How does a small protein get a grip on a surface crowded with charge? Our target, an arsenate reductase from Bacteroidota, presented a site rich in aspartate and glutamate, mixed with basic residues and a few hydrophobic side chains. Charged groups are comfortable in water, and a binder that covers them has to make up for the water it displaces.

The target sequence was: MEHKKKIEMELKFIYNSNQLKEREALAYIKSLDKHVINELDVHKMNITESQLADLARKLDVEVAGLLDEEKEYYQDNLKGKDLSENDILGIIASHPEVLKTPIVSSHESATFVGSSYDFNNIDLEFSSNKGELSNPDEKDN

The starting binder, a 115-residue nanobody, was: QLQLVESGGGLVQAGGSMRLSCAASRNIRNFRFGWHRQAPGKQRELVAKIGYRRTSYADSVKGRFTISRDNTKNTVYLQMNSLKVEDTAVYYCAARSVRLLRFYWGQGTQVTVSS

Modelled complex:
């Protein structure tokens, strides 16, 4: 009984519509029809420094953890530099393509999602957000 | 690749204290960490975990154990106070990338609490 309790959440899906995989991920999470999905497309809309700071808090990462180190802008302009948090927030606000996306966010927490498979586990991630580190017996790299 | 090396284990009398260290081979900024333990004949259990700011603990150790991290030294710690015989176990450091579902484990350090 208790394991089947339905919880509908309002989730923010933060993504870059310039990336095909992220558009496909959005379509997938919406097809699950479990939650209300509010889209934030950083390619089309401004994301503010305060929203970014809030994201870092919800993700439980340093502000630098918001950066996608695989992006050309990062490699060319940011790698190896001693940047303050305010510098990084301003850079992401001006160059939103350098934000690591997609991100799924609720009121209290957020998580990066790497593939559509991660969405099948999203309820577990947010349900155990205050819980323990997952997968203690996993032996893979 | 991330390599983890635990240290600080050993023999301690009940009621005593011990601090475990987990040294990482690279910058730990993008990693969450946990301490796990496995007593003889028992399943491995999560004892404590730490993200950037958030911590949590198993009920059996809450109030006695403290997890912390020093990102400048790429090291995670477990301070264990008021130790009990039932805390005897091999303690493992584990890391998880905040961006990927990839886990890294240390080889473990033995903690033995004698009465």
């Amino acid at each position: 009984m208790e394991h089947k309790k339905k919880i509908e959440m309002e989730l923010k899906f933060i993504y870059n519509s310039n990336q095909l995989k992220e558009r496909e991920a959005l379509a997938y999470i919406k097809s699950l029809d479990k939650h209300v999905i509010n889209e934030l497309d950083v390619h089309k809309m401004n994301i503010t420094e305060s929203q970014l700071a809030d994201l870092a808090r919800k993700l439980d990462v340093e502000v630098a953890g918001l950066l996608d180190e695989e992006k050309e802008y990062y490699q060319d302009n940011l790698k190896g530099k001693d940047l303050s948090e305010n510098d990084i927030l301003g850079i992401i606000a001006s160059h939103p393509e350098v934000l690591k996306t997609p991100i799924v966010s609720s009121h209290e927490s957020a998580t990066f999602v790497g593939s559509s498979y991660d969405f099948n586990n999203i309820d577990l991630e947010f349900s155990s957000n205050k819980g323990e580190l997952s997968n203690p017996d996993e032996k893979d790299n | 690749q991330l390599q983890l090396v635990e240290s600080g284990g050993g023999l301690v009398q009940a009621g005593g204290s011990m601090r475990l260290s987990c040294a990482a081979s690279r910058n730990i900024r993008n990693f969450r960490f946990g301490w796990h333990r496995q007593a003889p004949g028992k399943q491995r259990e999560l004892v404590a975990k730490i993200g950037y700011r958030r911590t949590s603990y198993a009920d059996s150790v809450k109030g006695r154990f403290t997890i912390s991290r020093d990102n400048t030294k790429n090291t995670v710690y477990l301070q264990m106070n008021s130790l009990k015989v039932e805390d005897t176990a091999v303690y493992y450091c584990a890391a998880r990338s905040v961006r990927l579902l990839r886990f890294y484990w240390g080889q473990g350090t033995q903690v033995t609490v004698s009465s």

Numbering ran sequentially along each chain, with no antibody convention applied. Every structure and binding verdict here came from computation rather than experiment. Each mutant was built on the best design so far, the current lead, and compared with it.

The first mutant, R29→T with G51→N, looked like a worse binder in the model than the starting design. In CDR1, R29 had rested against target E62 and formed a salt bridge with E69, while G51 in CDR2 had grazed target D60. The mutant could not be placed reliably, so lost charge pairing was only one possible cause.

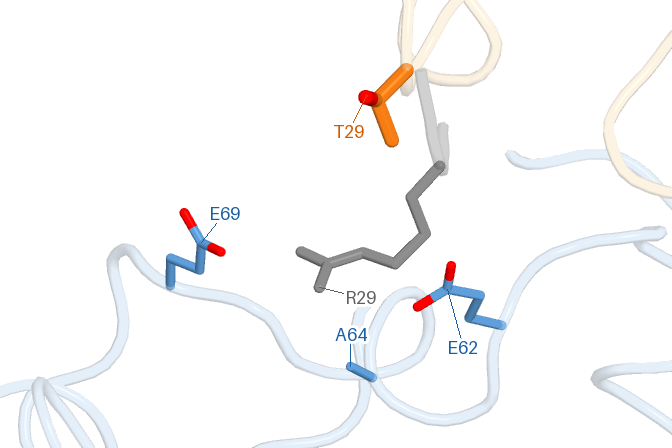
R29→T is shown near target E62, A64 and E69, with the old side chain gray, the new one orange and target residues blue. The close-ups each come from a single predicted structure, whose polar contacts are dashed; the description keeps to bonds found in a majority of the models.

When R29→H and R99→L were modeled together, the complex was destabilized. R99, in CDR3, had lain against target F112 and the like-charged K100. Leucine would remove that repulsion, but R29 changed too, and no trustworthy structure emerged to explain the result.

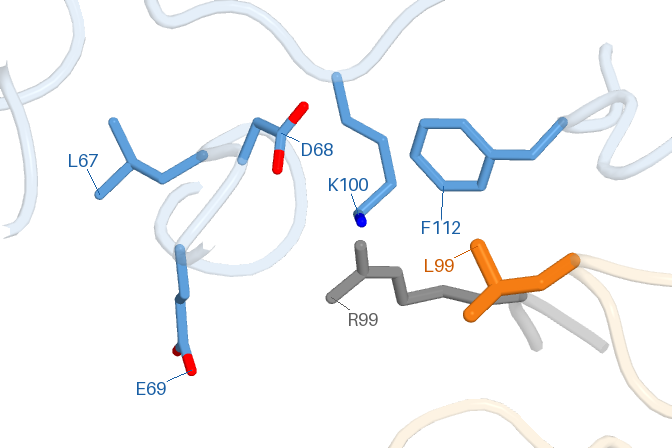
R99→L is shown with target L67, D68, E69, K100 and F112.

The mutant with Y52→V and R96→T was predicted to bind less strongly. Y52, in CDR2, had covered target D60, V61 and E62, its backbone hydrogen-bonded to D60. R96, in CDR3, had paired with target E125 and touched L133. The new arrangement was uncertain, and either replacement could have been responsible.

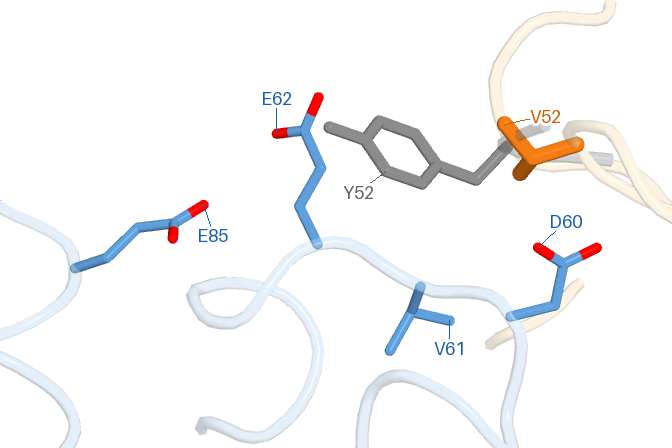
Y52→V is shown with target D60, V61, E62 and E85.

Per the model, L101→G with F103→D probably did not alter affinity. These CDR3 residues had only brushed the target, L101 at D118 and E125, and F103 at N135 and D140. Neither successor held a steady contact. As the binder shifted, its R96 lost the salt bridge to target E125 and its R99 gained one to E69, perhaps an even trade. The starting design remained the current lead.

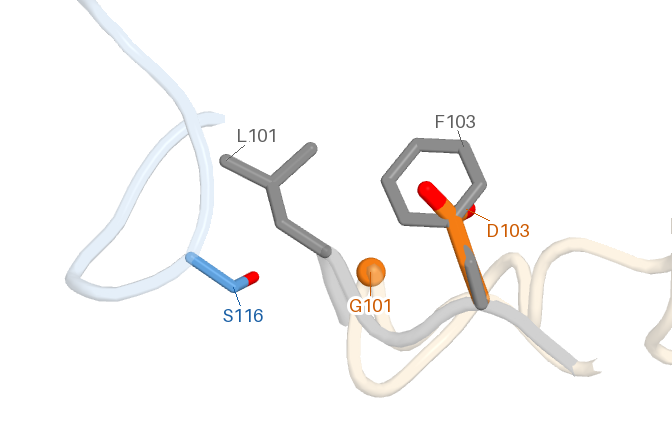
F103→D and L101→G are shown near target S116, with the old binder laid onto the new pose.

Y52→W was likely beneficial for binding, the model suggested, and was carried forward. The binder moved, but tryptophan kept the backbone hydrogen bonds to target D60 and the packing across D60, V61 and E62. With the partners unchanged, the larger ring may simply have covered that loop more fully.

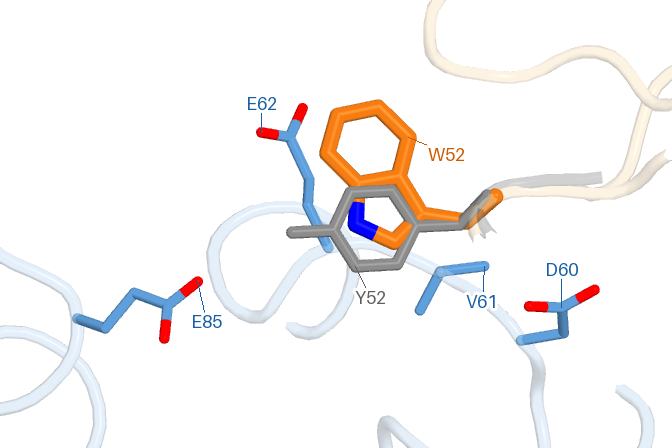
Y52→W is shown with target D60, V61, E62 and E85.

Versus the current lead, F103→K was predicted to bind about equally well, and it was not kept. Phenylalanine had skimmed target D140, and lysine merely skimmed E138 and D140. A positive charge near acids apparently offered little without close pairing.

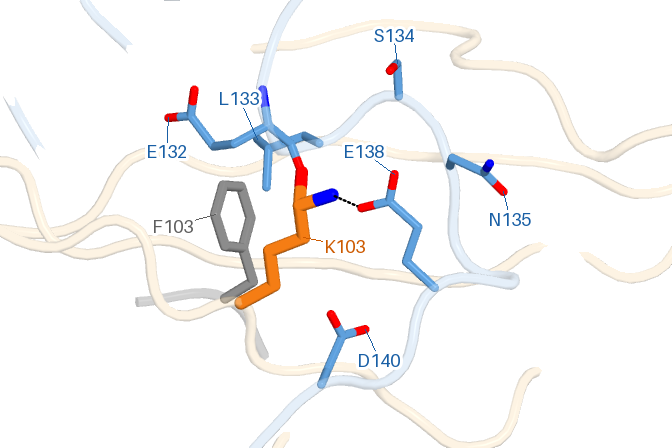
F103→K is shown with target E132, L133, S134, N135, E138 and D140.

The W52→L mutant looked, in the prediction, like a far worse binder than the current lead. Tryptophan had spanned target D60 through E62, whereas leucine left the binder without a dependable placement. Hydrophobicity alone seemed a poor substitute for a broad, flat ring.

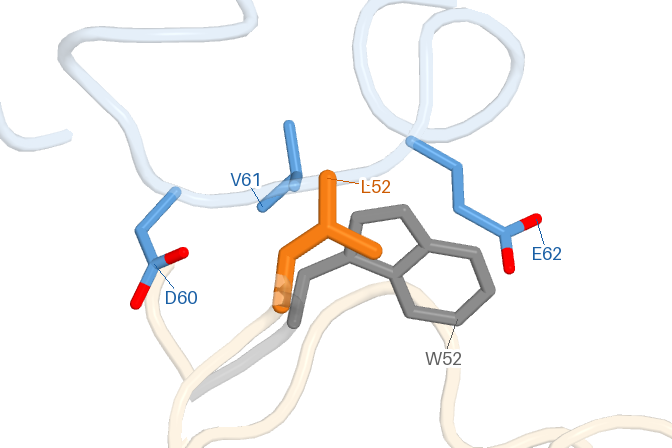
W52→L is shown with target D60, V61 and E62.

When V98→G was modeled, the complex was greatly destabilized. This CDR3 valine had nestled against target V61 and F112, a nonpolar patch among the charges. Glycine would leave that patch uncovered and loosen the loop, a plausible explanation, although the mutant's geometry was unresolved.

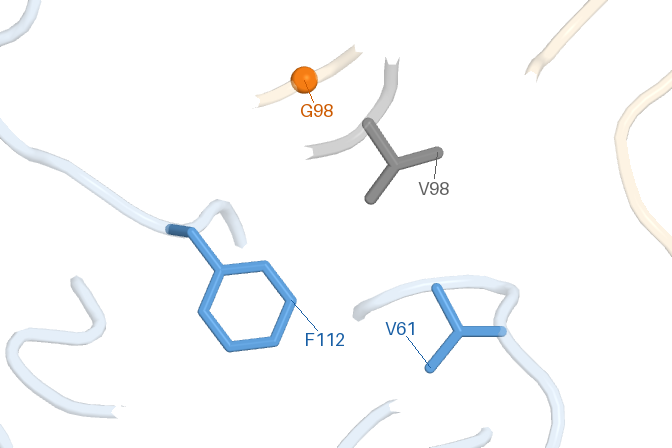
V98→G is shown with target V61 and F112, the mutant laid onto the earlier design's pose.

The mutant with R99→T and L101→H probably bound more strongly, by computation, and became the current lead. R99 had been hydrogen-bonding to the backbone of target G65 and L67, close to the positive K100. In the shifted complex, uncharged threonine gave up those bonds and sat against K100 and F112. Histidine kept leucine's contact with target D118 and added a hydrogen bond to the F112 backbone. Either replacement could have supplied the gain.

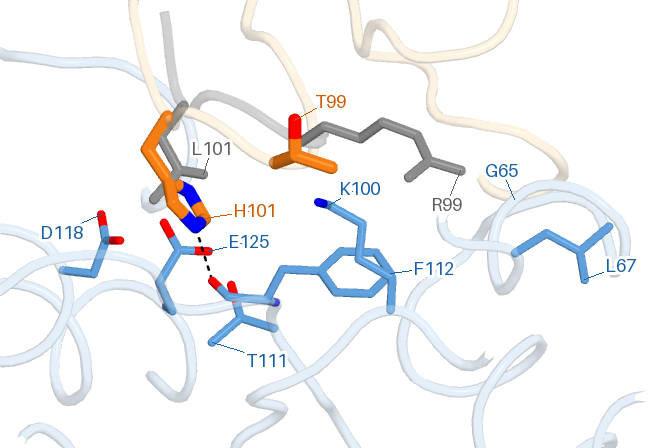
R99→T and L101→H are shown with target G65, L67, K100, T111, F112, D118 and E125.

According to the model, R32→H probably boosted affinity, and it was retained. The CDR1 arginine had hydrogen-bonded to the backbone of target L59. With the binder repositioned, histidine bonded to the D60 backbone and also leaned against that residue. The compact ring may have fitted this loop more snugly.

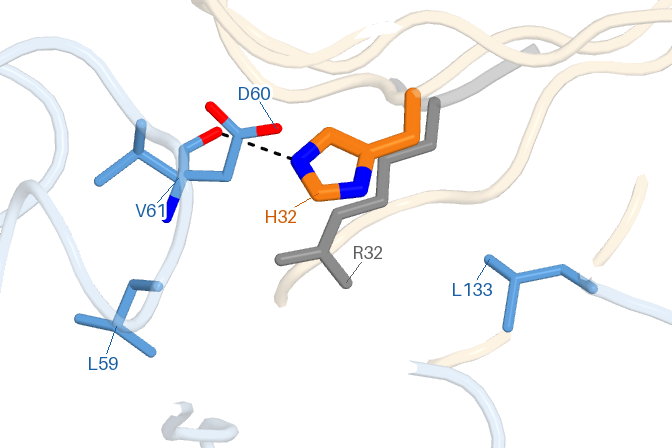
R32→H is shown with target L59, D60, V61 and L133.

T99→R with L100→T was predicted to be beneficial relative to the current lead, and both were carried forward. Arginine recovered its hydrogen bonds to the backbone of target G65 and L67 while still touching K100 and F112. Binder position 100 had no lasting contact before or after. The complex also readjusted, giving binder H101 a hydrogen bond to target D118 and bringing binder F103 against target L133. Arginine had now left in one improvement and returned in another, so its worth may have depended on its neighbors.

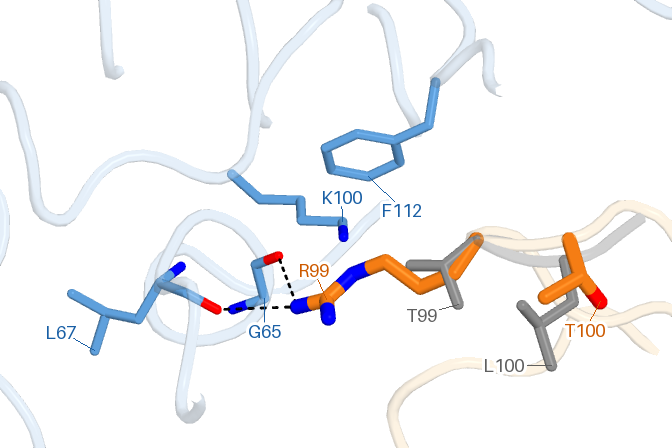
T99→R and L100→T are shown with target G65, L67, K100 and F112.

Against the current lead, H101→G was expected to bind worse. Histidine had hydrogen-bonded to target T111, D118 and the F112 backbone, and glycine held on to nothing. Binder R99 also lost target F112 and binder F103 lost L133, and new contacts elsewhere apparently did not compensate. Glycine had been tolerated here in an earlier pair, presumably because the leucine it replaced was doing little.

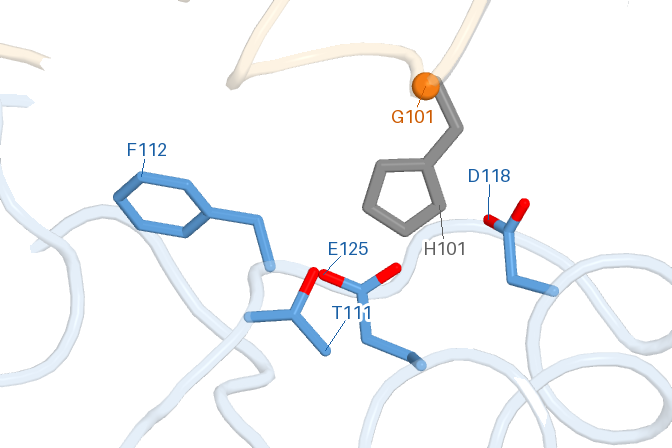
H101→G is shown with target T111, F112, D118 and E125.

The mutant combining R96→Y and H101→G looked like a far worse binder in the model. The histidine's bonds vanished again, and tyrosine only grazed target T111 and E125, where arginine had formed a salt bridge with E125 and pressed on L133. The drop exceeded that for H101→G alone, suggesting that R96 made its own contribution.

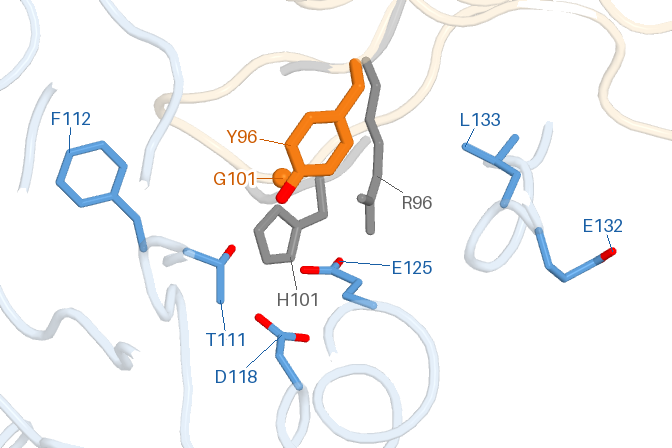
H101→G and R96→Y are shown with target T111, F112, D118, E125, E132 and L133.

When R29→N was modeled, the stability of the complex was essentially unaffected, and the current lead stayed. Arginine's salt bridge, by now with target E62, became a hydrogen bond, and packing on E62 survived. A shift cost binder H101 its packing on target D118 and binder F103 its contact with L133. A neutral polar partner for E62 seemed sufficient here.

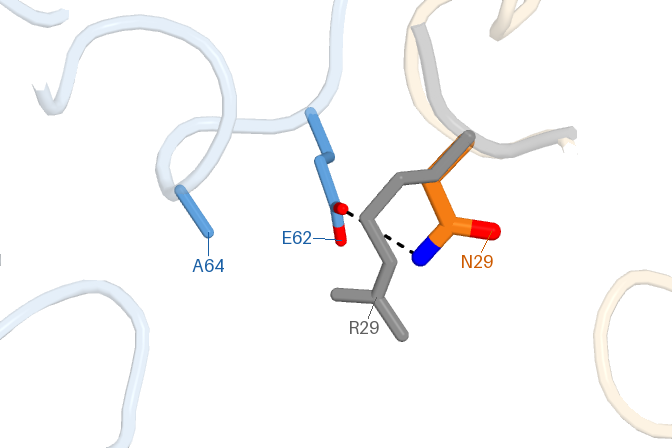
R29→N is shown with target E62 and A64.

The mutant with H101→F and Y104→I was predicted to bind far less strongly. Phenylalanine lay against target T111, D118, N121 and E125 but made none of histidine's hydrogen bonds. Covering polar groups without satisfying them was a likely penalty. Binder position 104 had no steady target contact either way, though an effect on the shape of CDR3 could not be excluded.

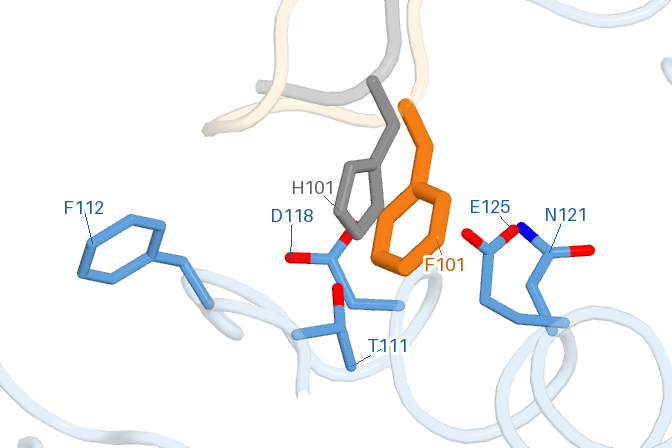
H101→F is shown with target T111, F112, D118, N121 and E125.

Per the model, W52→R probably lowered affinity sharply. The binder adopted a different orientation, in which arginine touched and hydrogen-bonded to target D60 and V61 but lacked tryptophan's E62 contact and backbone-to-backbone bond with D60. Even on this acidic loop, ring shape seemed to matter more than opposite charge.

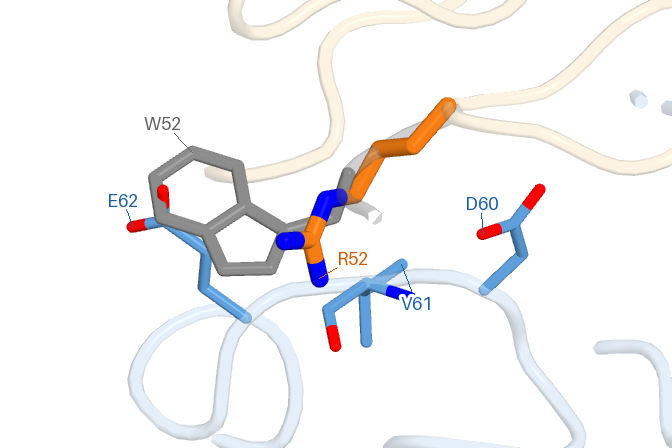
W52→R is shown with target D60, V61 and E62.

The best design of the series therefore carried R32→H, Y52→W, L100→T and L101→H, with arginine back at position 99. It was predicted to bind far better than the start, and its interface was modeled with confidence.

Its sequence was: QLQLVESGGGLVQAGGSMRLSCAASRNIRNFHFGWHRQAPGKQRELVAKIGWRRTSYADSVKGRFTISRDNTKNTVYLQMNSLKVEDTAVYYCAARSVRTHRFYWGQGTQVTVSS

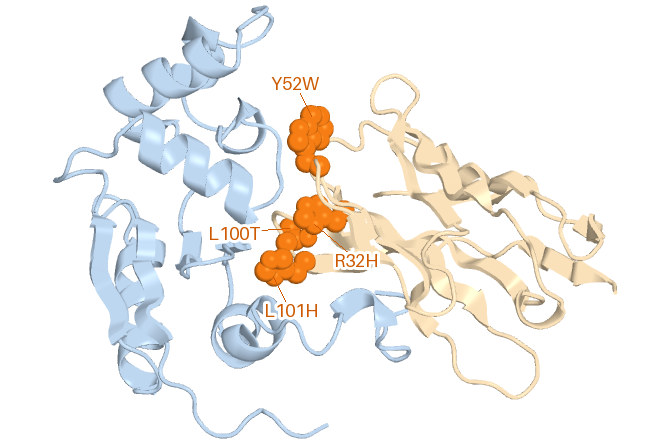
The whole final complex is shown with the target pale blue, the binder pale orange and side chains that differ from the start as orange spheres.

So what did this target want from a binder? Along the target loop from D60 to E62, the predictions favored a broad aromatic at binder position 52, tryptophan above tyrosine, with histidine at 32 and CDR2 backbone hydrogen bonds holding D60. In CDR3, they favored valine at 98 on target V61 and F112, arginine at 96 paired with E125, and histidine at 101 bonding to T111, D118 and the F112 backbone. Arginine at 99 reached the target backbone, though its contribution was never isolated, while position 29 accepted asparagine and 103 accepted charged residues. The predictions argued against leucine or arginine at 52, glycine at 98, and giving up the hydrogen bonds at 101. On this acidic surface, they rewarded close fit and satisfied polar groups more than added positive charge.